Target, the sulfurtransferase complex subunit TusC from Alteromonadaceae: MNPYLLIITCRPPYHSSSDIDAFEAALAASNVGLEVKFLFKDDGILQLLPSQAPEHIHHKNTFKKLSALPLFDVSDIFVCHHSVRERDIVLAAPDDSTLNWQMLDKAAVVALIQSASNVLVF

Starting design, a 69-residue minibinder: QPPDHILRLDAGSPAGRRVVRFLIRELRRLRREKEEQGMSKEEVQARLDEIFAAASEFLAELEREEAAQ

The site on the target comprised a strand running from Asn118 to Phe122, a helix bearing Ser18, Asp21, Ala28 and Val32, and neighboring loop residues such as Leu34. The binder's short strand paired with target Val119 and Val121 through backbone hydrogen bonds. Its first helix lay along the target helix, and its second reached target Val32, Leu34, Asn118 and Leu120. All structures and effects on binding described here were computational predictions, not measurements. Each variant was compared with the template, the best design up to that point.

A11T was examined first, and it enhanced predicted binding. Binder Ala11, in the loop after the strand, had only rested against target Ser18. Threonine formed hydrogen bonds to both the side chain and the backbone of that serine, while binder His5 lost its bond to the backbone of target Ala116. A small hydroxyl-bearing side chain evidently suited this polar spot, and the variant became the template.

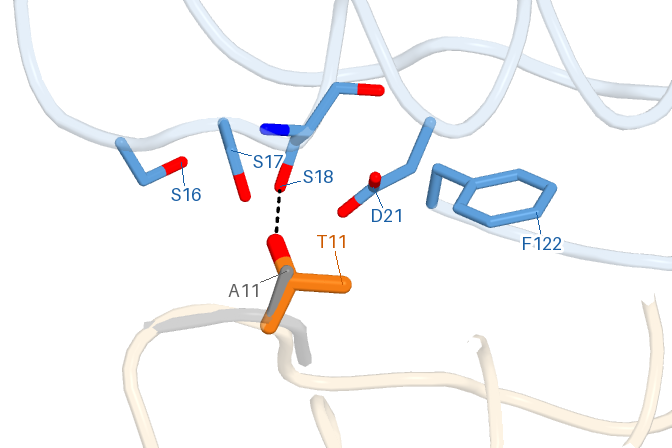
A11T near target Ser17, Ser18, Asp21 and Phe122, with the old side chain in gray, the new one in orange and target residues in blue. Here and below, any dashes link polar atoms that lie close in one sampled model; the text counts only contacts that most of the models share.

The sequence containing R8V+L9M was predicted to bind far more loosely. Both strand positions kept their contacts: binder Val8 touched target Val121, and Met9 retained the backbone pairing and the contact with target Phe122 while also reaching Leu120. Binder Thr11, however, lost its bond to the backbone of target Ser18. The altered strand may have disturbed the adjoining loop, but neither replacement could be blamed individually.

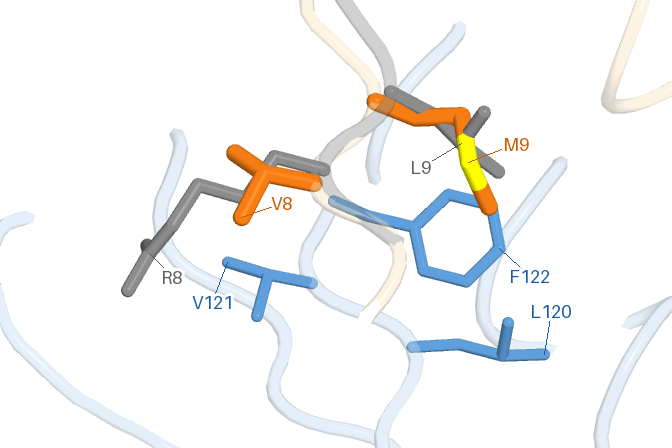
R8V+L9M beside target Leu120, Val121 and Phe122.

The Q1N+P2T variant was modelled as about as good a binder as the template. Neither N-terminal position touched the target consistently before or after replacement, which fitted the lack of effect. The template was retained.

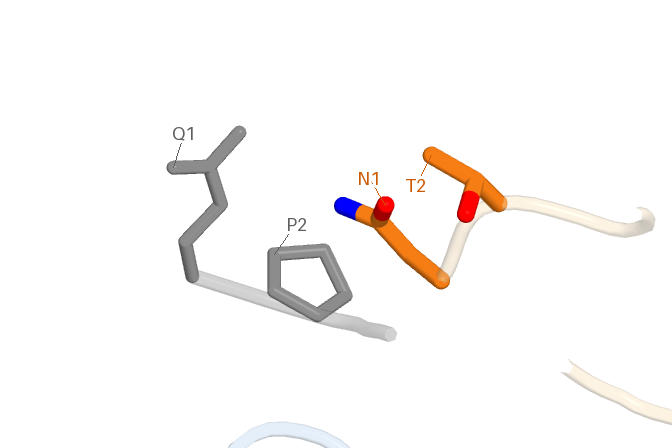
Q1N+P2T, with the old binder overlaid on the new pose and no target residue near enough to draw.

With T11M, the computed association deteriorated. Methionine lay against target Ser18, Asp21 and Phe122 but, lacking a hydroxyl, gave up both hydrogen bonds to the serine. The binder's second helix also lost contacts with target Asn118. Broader nonpolar contact apparently did not compensate for the polar bonds.

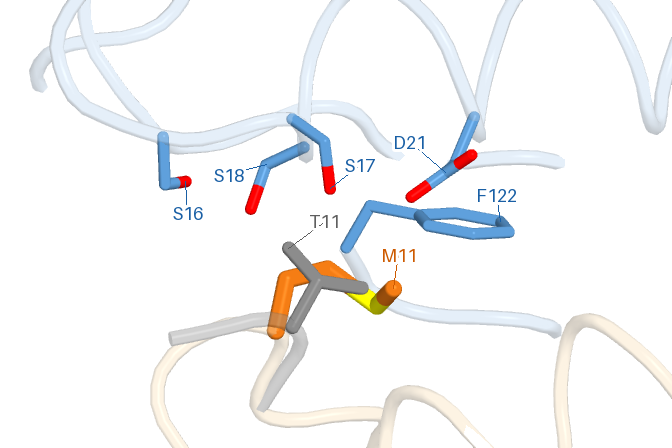
T11M among target Ser17, Ser18, Asp21 and Phe122.

Introducing R31L+K34W gave far looser predicted binding. In the template's first helix, Arg31 had lain against target Asn31 and Val32, and Lys34 had donated a hydrogen bond to the Val32 backbone. The variant could not be placed reliably on the target, so its contacts were unknown. Two hydrophobic residues may have been a poor match for the polar groups at this end of the target helix.

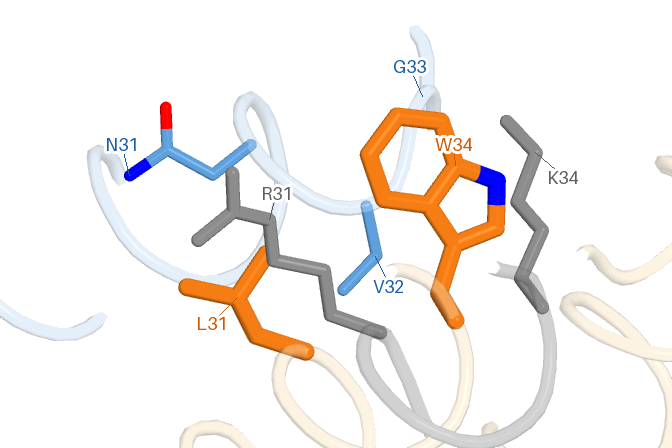
R31L+K34W near target Asn31, Val32 and Gly33.

L9E+R28A was highly unfavorable for predicted binding. Binder Leu9 had paired with target Val121 and leaned on Phe122, whereas binder Arg28 had only grazed target Glu24. Again, no dependable pose emerged. Placing a carboxylate against a hydrophobic surface was a plausible cause, although the pair was not separated.

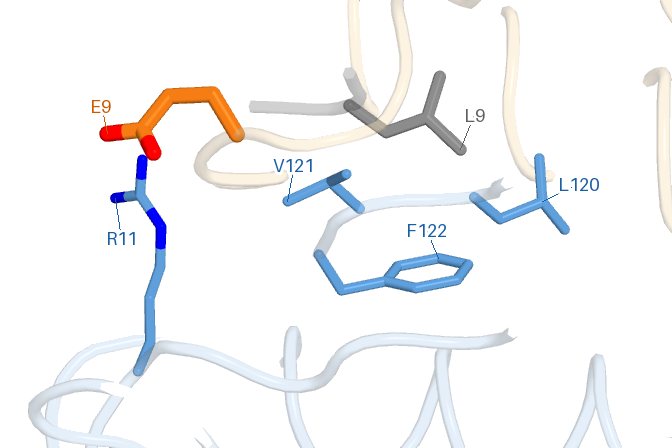
L9E near target Arg11, Leu120, Val121 and Phe122, with the variant superposed on the earlier design's pose.

P2Q+P3Y greatly diminished predicted binding. Neither binder position had a persistent target contact in either design, yet the second helix lost contacts through Val44 with target Leu34, and through Gln45 and Leu48 with target Asn118. The contacts offered no direct explanation for so large an effect.

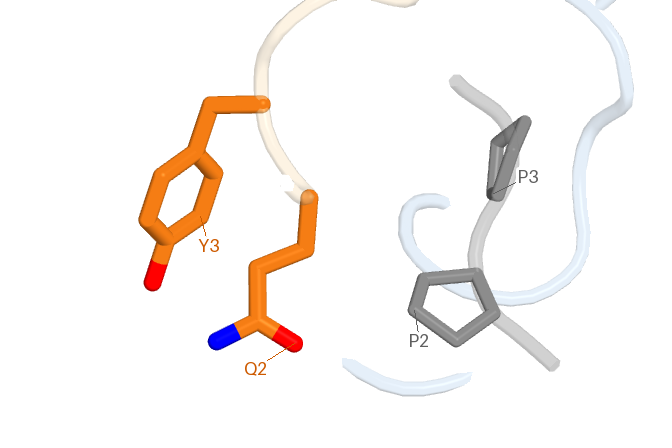
P2Q+P3Y, with the old binder overlaid on the new pose and no target residue close enough to show.

The sequence containing P3D+L48V was expected to bind with essentially unchanged tightness. Binder position 3 remained clear of the target. In the second helix, the shorter Val48 still touched target Leu34 but no longer reached Asn118, and the hydrogen bonds from binder Gln45 and Asp49 to that asparagine disappeared. Binder His5 gained a bond to the backbone of target Ile113. The Asn118 contacts thus appeared dispensable, and the template was unchanged.

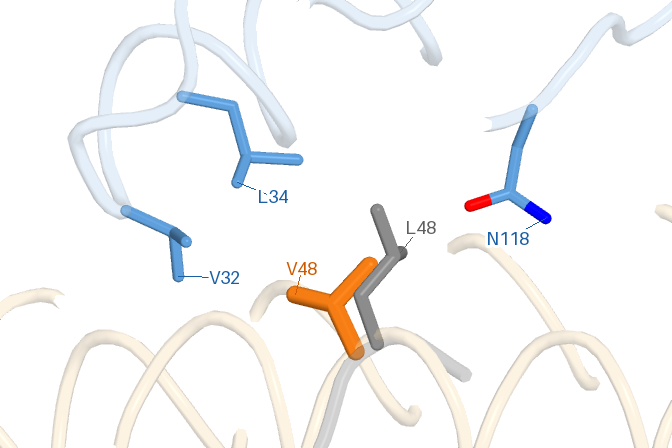
L48V beside target Val32, Leu34 and Asn118.

The I6Q+V20L variant was a better predicted binder than the template. Binder Gln6 lay against target Val119 as isoleucine had, and Leu20, in the first helix, met target Asp21 and Phe122 as valine had. Around them, binder Thr11 traded its bond to the target Ser18 backbone for one to Asp21, His5 bonded to the backbone of target Ser117, and Leu9 shifted from target Phe122 to Leu120. The longer leucine may have filled the space beside Phe122 more fully, but the gain could be assigned only to the pair. Both replacements joined A11T in the new template.

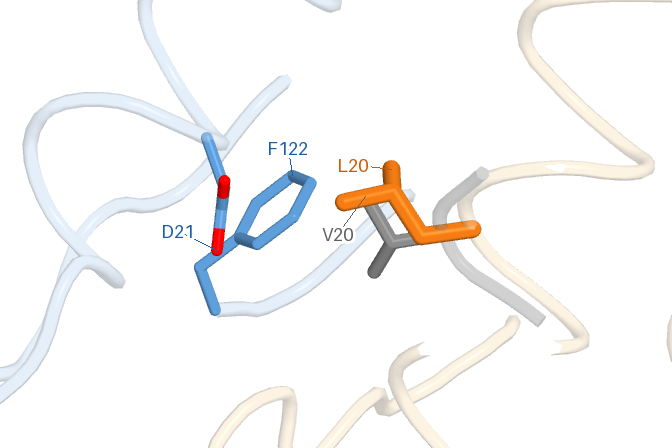
V20L against target Asp21 and Phe122.

With L27Y+R31L, the modelled association deteriorated sharply. Binder Leu27 had covered target Ala28, Ala29 and Val32; tyrosine left Ala28 and extended to target Leu5 and Leu34. Binder Leu31 kept target Val32 but lost Asn31, and binder Ile24 parted from target Ala25. Either the bulky ring or the loss of arginine could have unsettled the fit between the helices.

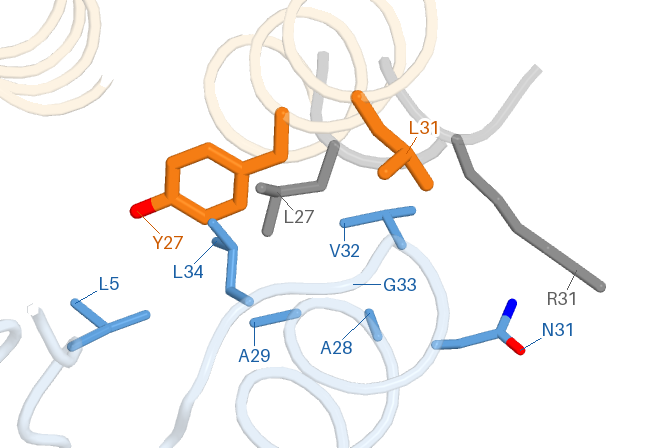
L27Y+R31L among target Leu5, Ala28, Ala29, Asn31, Val32 and Leu34.

Introducing T11M+V44I led to much looser computed binding. Binder Met11 lost the hydrogen bond to target Asp21, kept contact with Phe122 and paired through its backbone with Val121. Binder Ile44 only brushed target Val32, whereas valine had rested on Leu34. The pose shifted, with binder His5 losing its bond to target Val119 and Leu7 bonding to target Asn118, which suggested that the strand had slipped out of register.

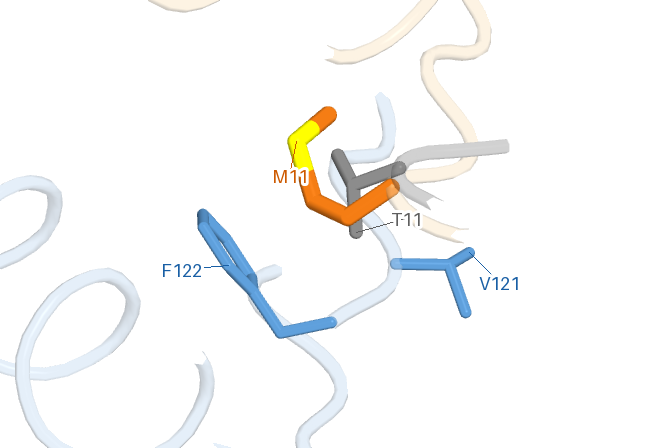
T11M near target Val121 and Phe122, with the old binder overlaid on the new pose.

T11M alone, on the same template, was strongly unfavorable for predicted binding. Methionine again paired with target Val121 and touched Phe122 at the cost of the Asp21 hydrogen bond. Binder Arg17 also lost its salt bridge to target Asp21 and its hydrogen bond to target Ser17. This replacement therefore sufficed for a large decline without V44I, probably by disrupting the polar network around the loop.

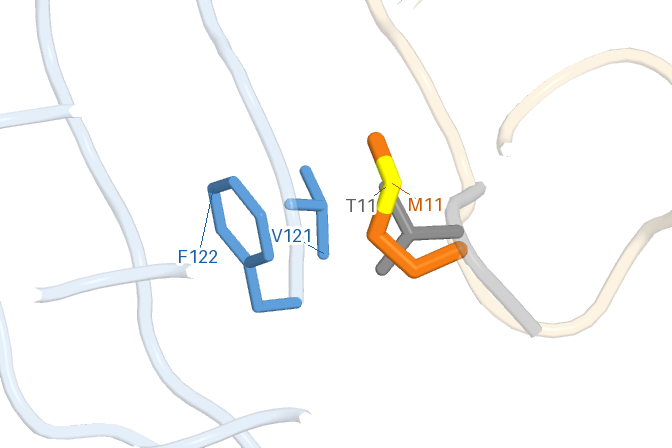
T11M by target Val121 and Phe122, with the old binder superposed on the new pose.

R8K+L48G left predicted binding essentially unaffected. Binder Lys8 lay against target Val121 just as arginine had, consistent with their similar aliphatic stems. Binder Gly48 lost target Asn118 and scarcely reached Leu34, while binder Val44 picked up target Val32. A large side chain at position 48 seemed unnecessary for the interface. The variant was not carried forward.

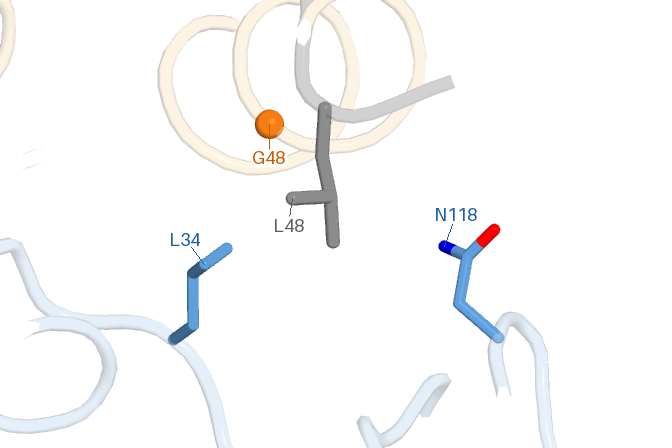
L48G near target Leu34 and Asn118.

The sequence containing L7I+L23I was predicted to bind about as tightly as the template, which was kept. Binder Ile7 preserved the backbone bonds to target Val119 and Val121 and the contact with Leu120, as might be expected of a residue well suited to strands. Binder Ile23, in the first helix, made only marginal contact with target Leu120, at no evident cost.

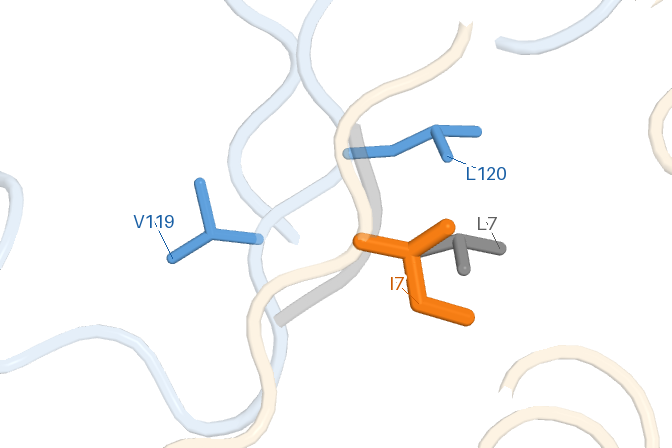
L7I beside target Val119 and Leu120.

The D10N+L23G variant matched the template as a predicted binder and did not replace it. Binder Asp10 had only skimmed target Arg11, and asparagine made no lasting contact. Glycine at binder position 23 gave up target Leu120 entirely. That contact may have been redundant, since binder Leu7, Leu9 and Phe52 also covered Leu120.

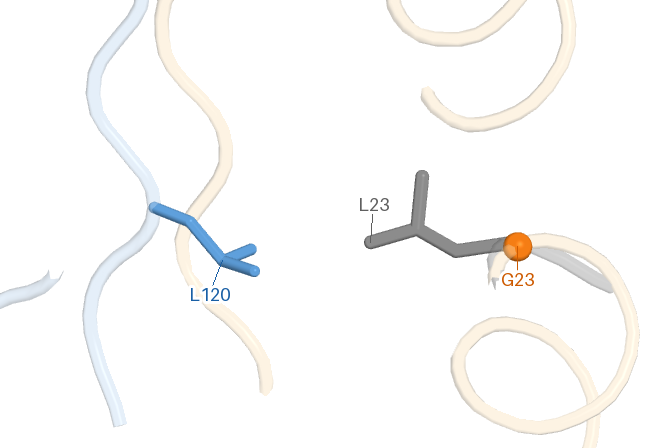
L23G near target Leu120.

With Q6M+R31M, the predicted association deteriorated markedly. Binder Met6 kept target Val119 and added Val121, and Met31 touched target Asn31 and Val32 as arginine had. Elsewhere, binder Arg17 lost its bonds to target Ser17 and Asp21, and binder Leu27 lost target Val32. The local contacts did not explain the decline, although this variant shared the loss of binder Arg31 with two earlier ones that had fared similarly.

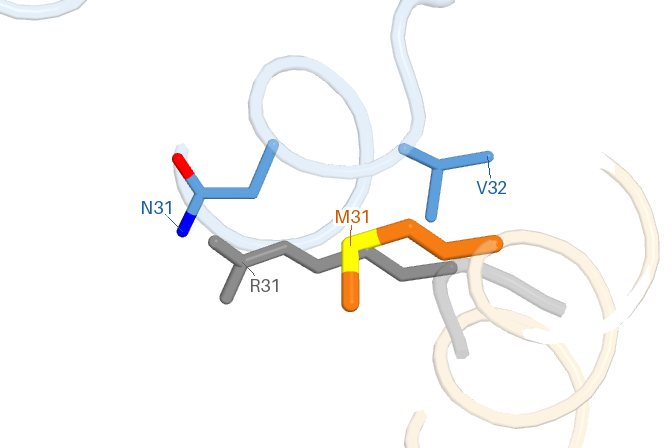
R31M against target Asn31 and Val32.

Introducing L9K+D49K produced far looser modelled binding. Binder Lys9 no longer lay against target Leu120 and paired through its backbone with Val119 as well as Val121, while Lys49 lacked the aspartate's hydrogen bond to target Asn118. The pose shifted, and binder His5 and Gln6 left target Val119. Because the position 49 bond had been lost harmlessly in P3D+L48V, the charge at position 9 was the likelier cause, though it was not isolated.

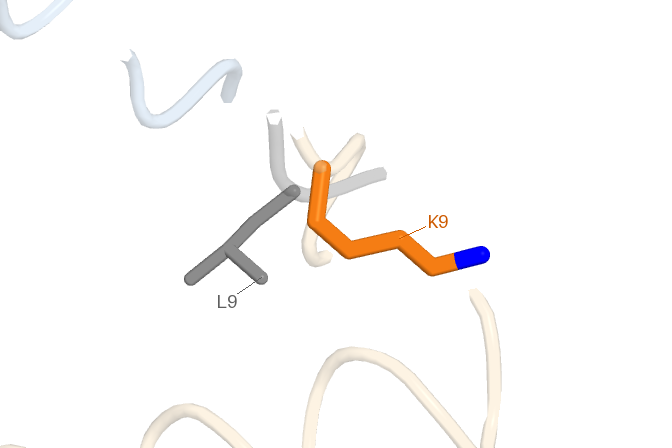
L9K, with the old binder overlaid on the new pose and no target residue within drawing distance.

The best design overall was I6Q+A11T+V20L, which had a confidently modelled interface and was predicted to bind far better than the starting design.

Final sequence: QPPDHQLRLDTGSPAGRRVLRFLIRELRRLRREKEEQGMSKEEVQARLDEIFAAASEFLAELEREEAAQ

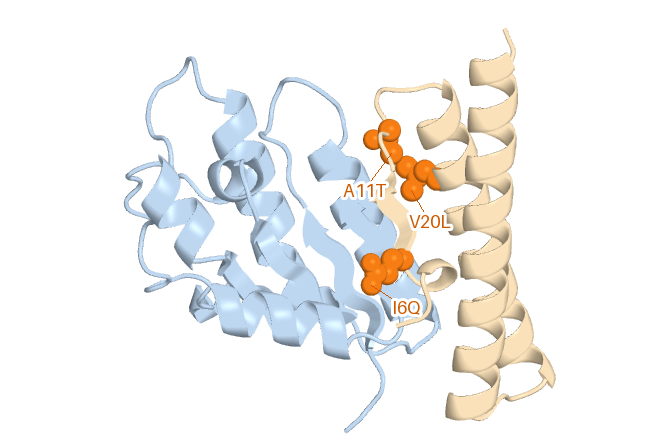
The whole final complex, with the target in pale blue, the binder in pale orange and side chains differing from the start as orange spheres.

Taken together, the predictions favored a binder strand paired in register with target Val119 and Val121, with leucine or isoleucine at position 7 and leucine at position 9 covering target Leu120. The clearest preference was for threonine at binder position 11, which outperformed both alanine and methionine and, together with binder Arg17, engaged the polar patch of target Ser17, Ser18 and Asp21. Leucine at position 20, against target Phe122, was favored in combination with Gln6. Near target Val32, the predictions favored keeping binder Leu27, Arg31 and Lys34. Binder positions 10, 23 and 48 were comparatively permissive, whereas the N-terminus tolerated some replacements but not P2Q+P3Y. The changes to avoid were methionine at position 11 and, on the evidence of paired replacements only, methionine or a charge at position 9, large aromatic residues at positions 27 and 34, and a hydrophobic residue in place of Arg31.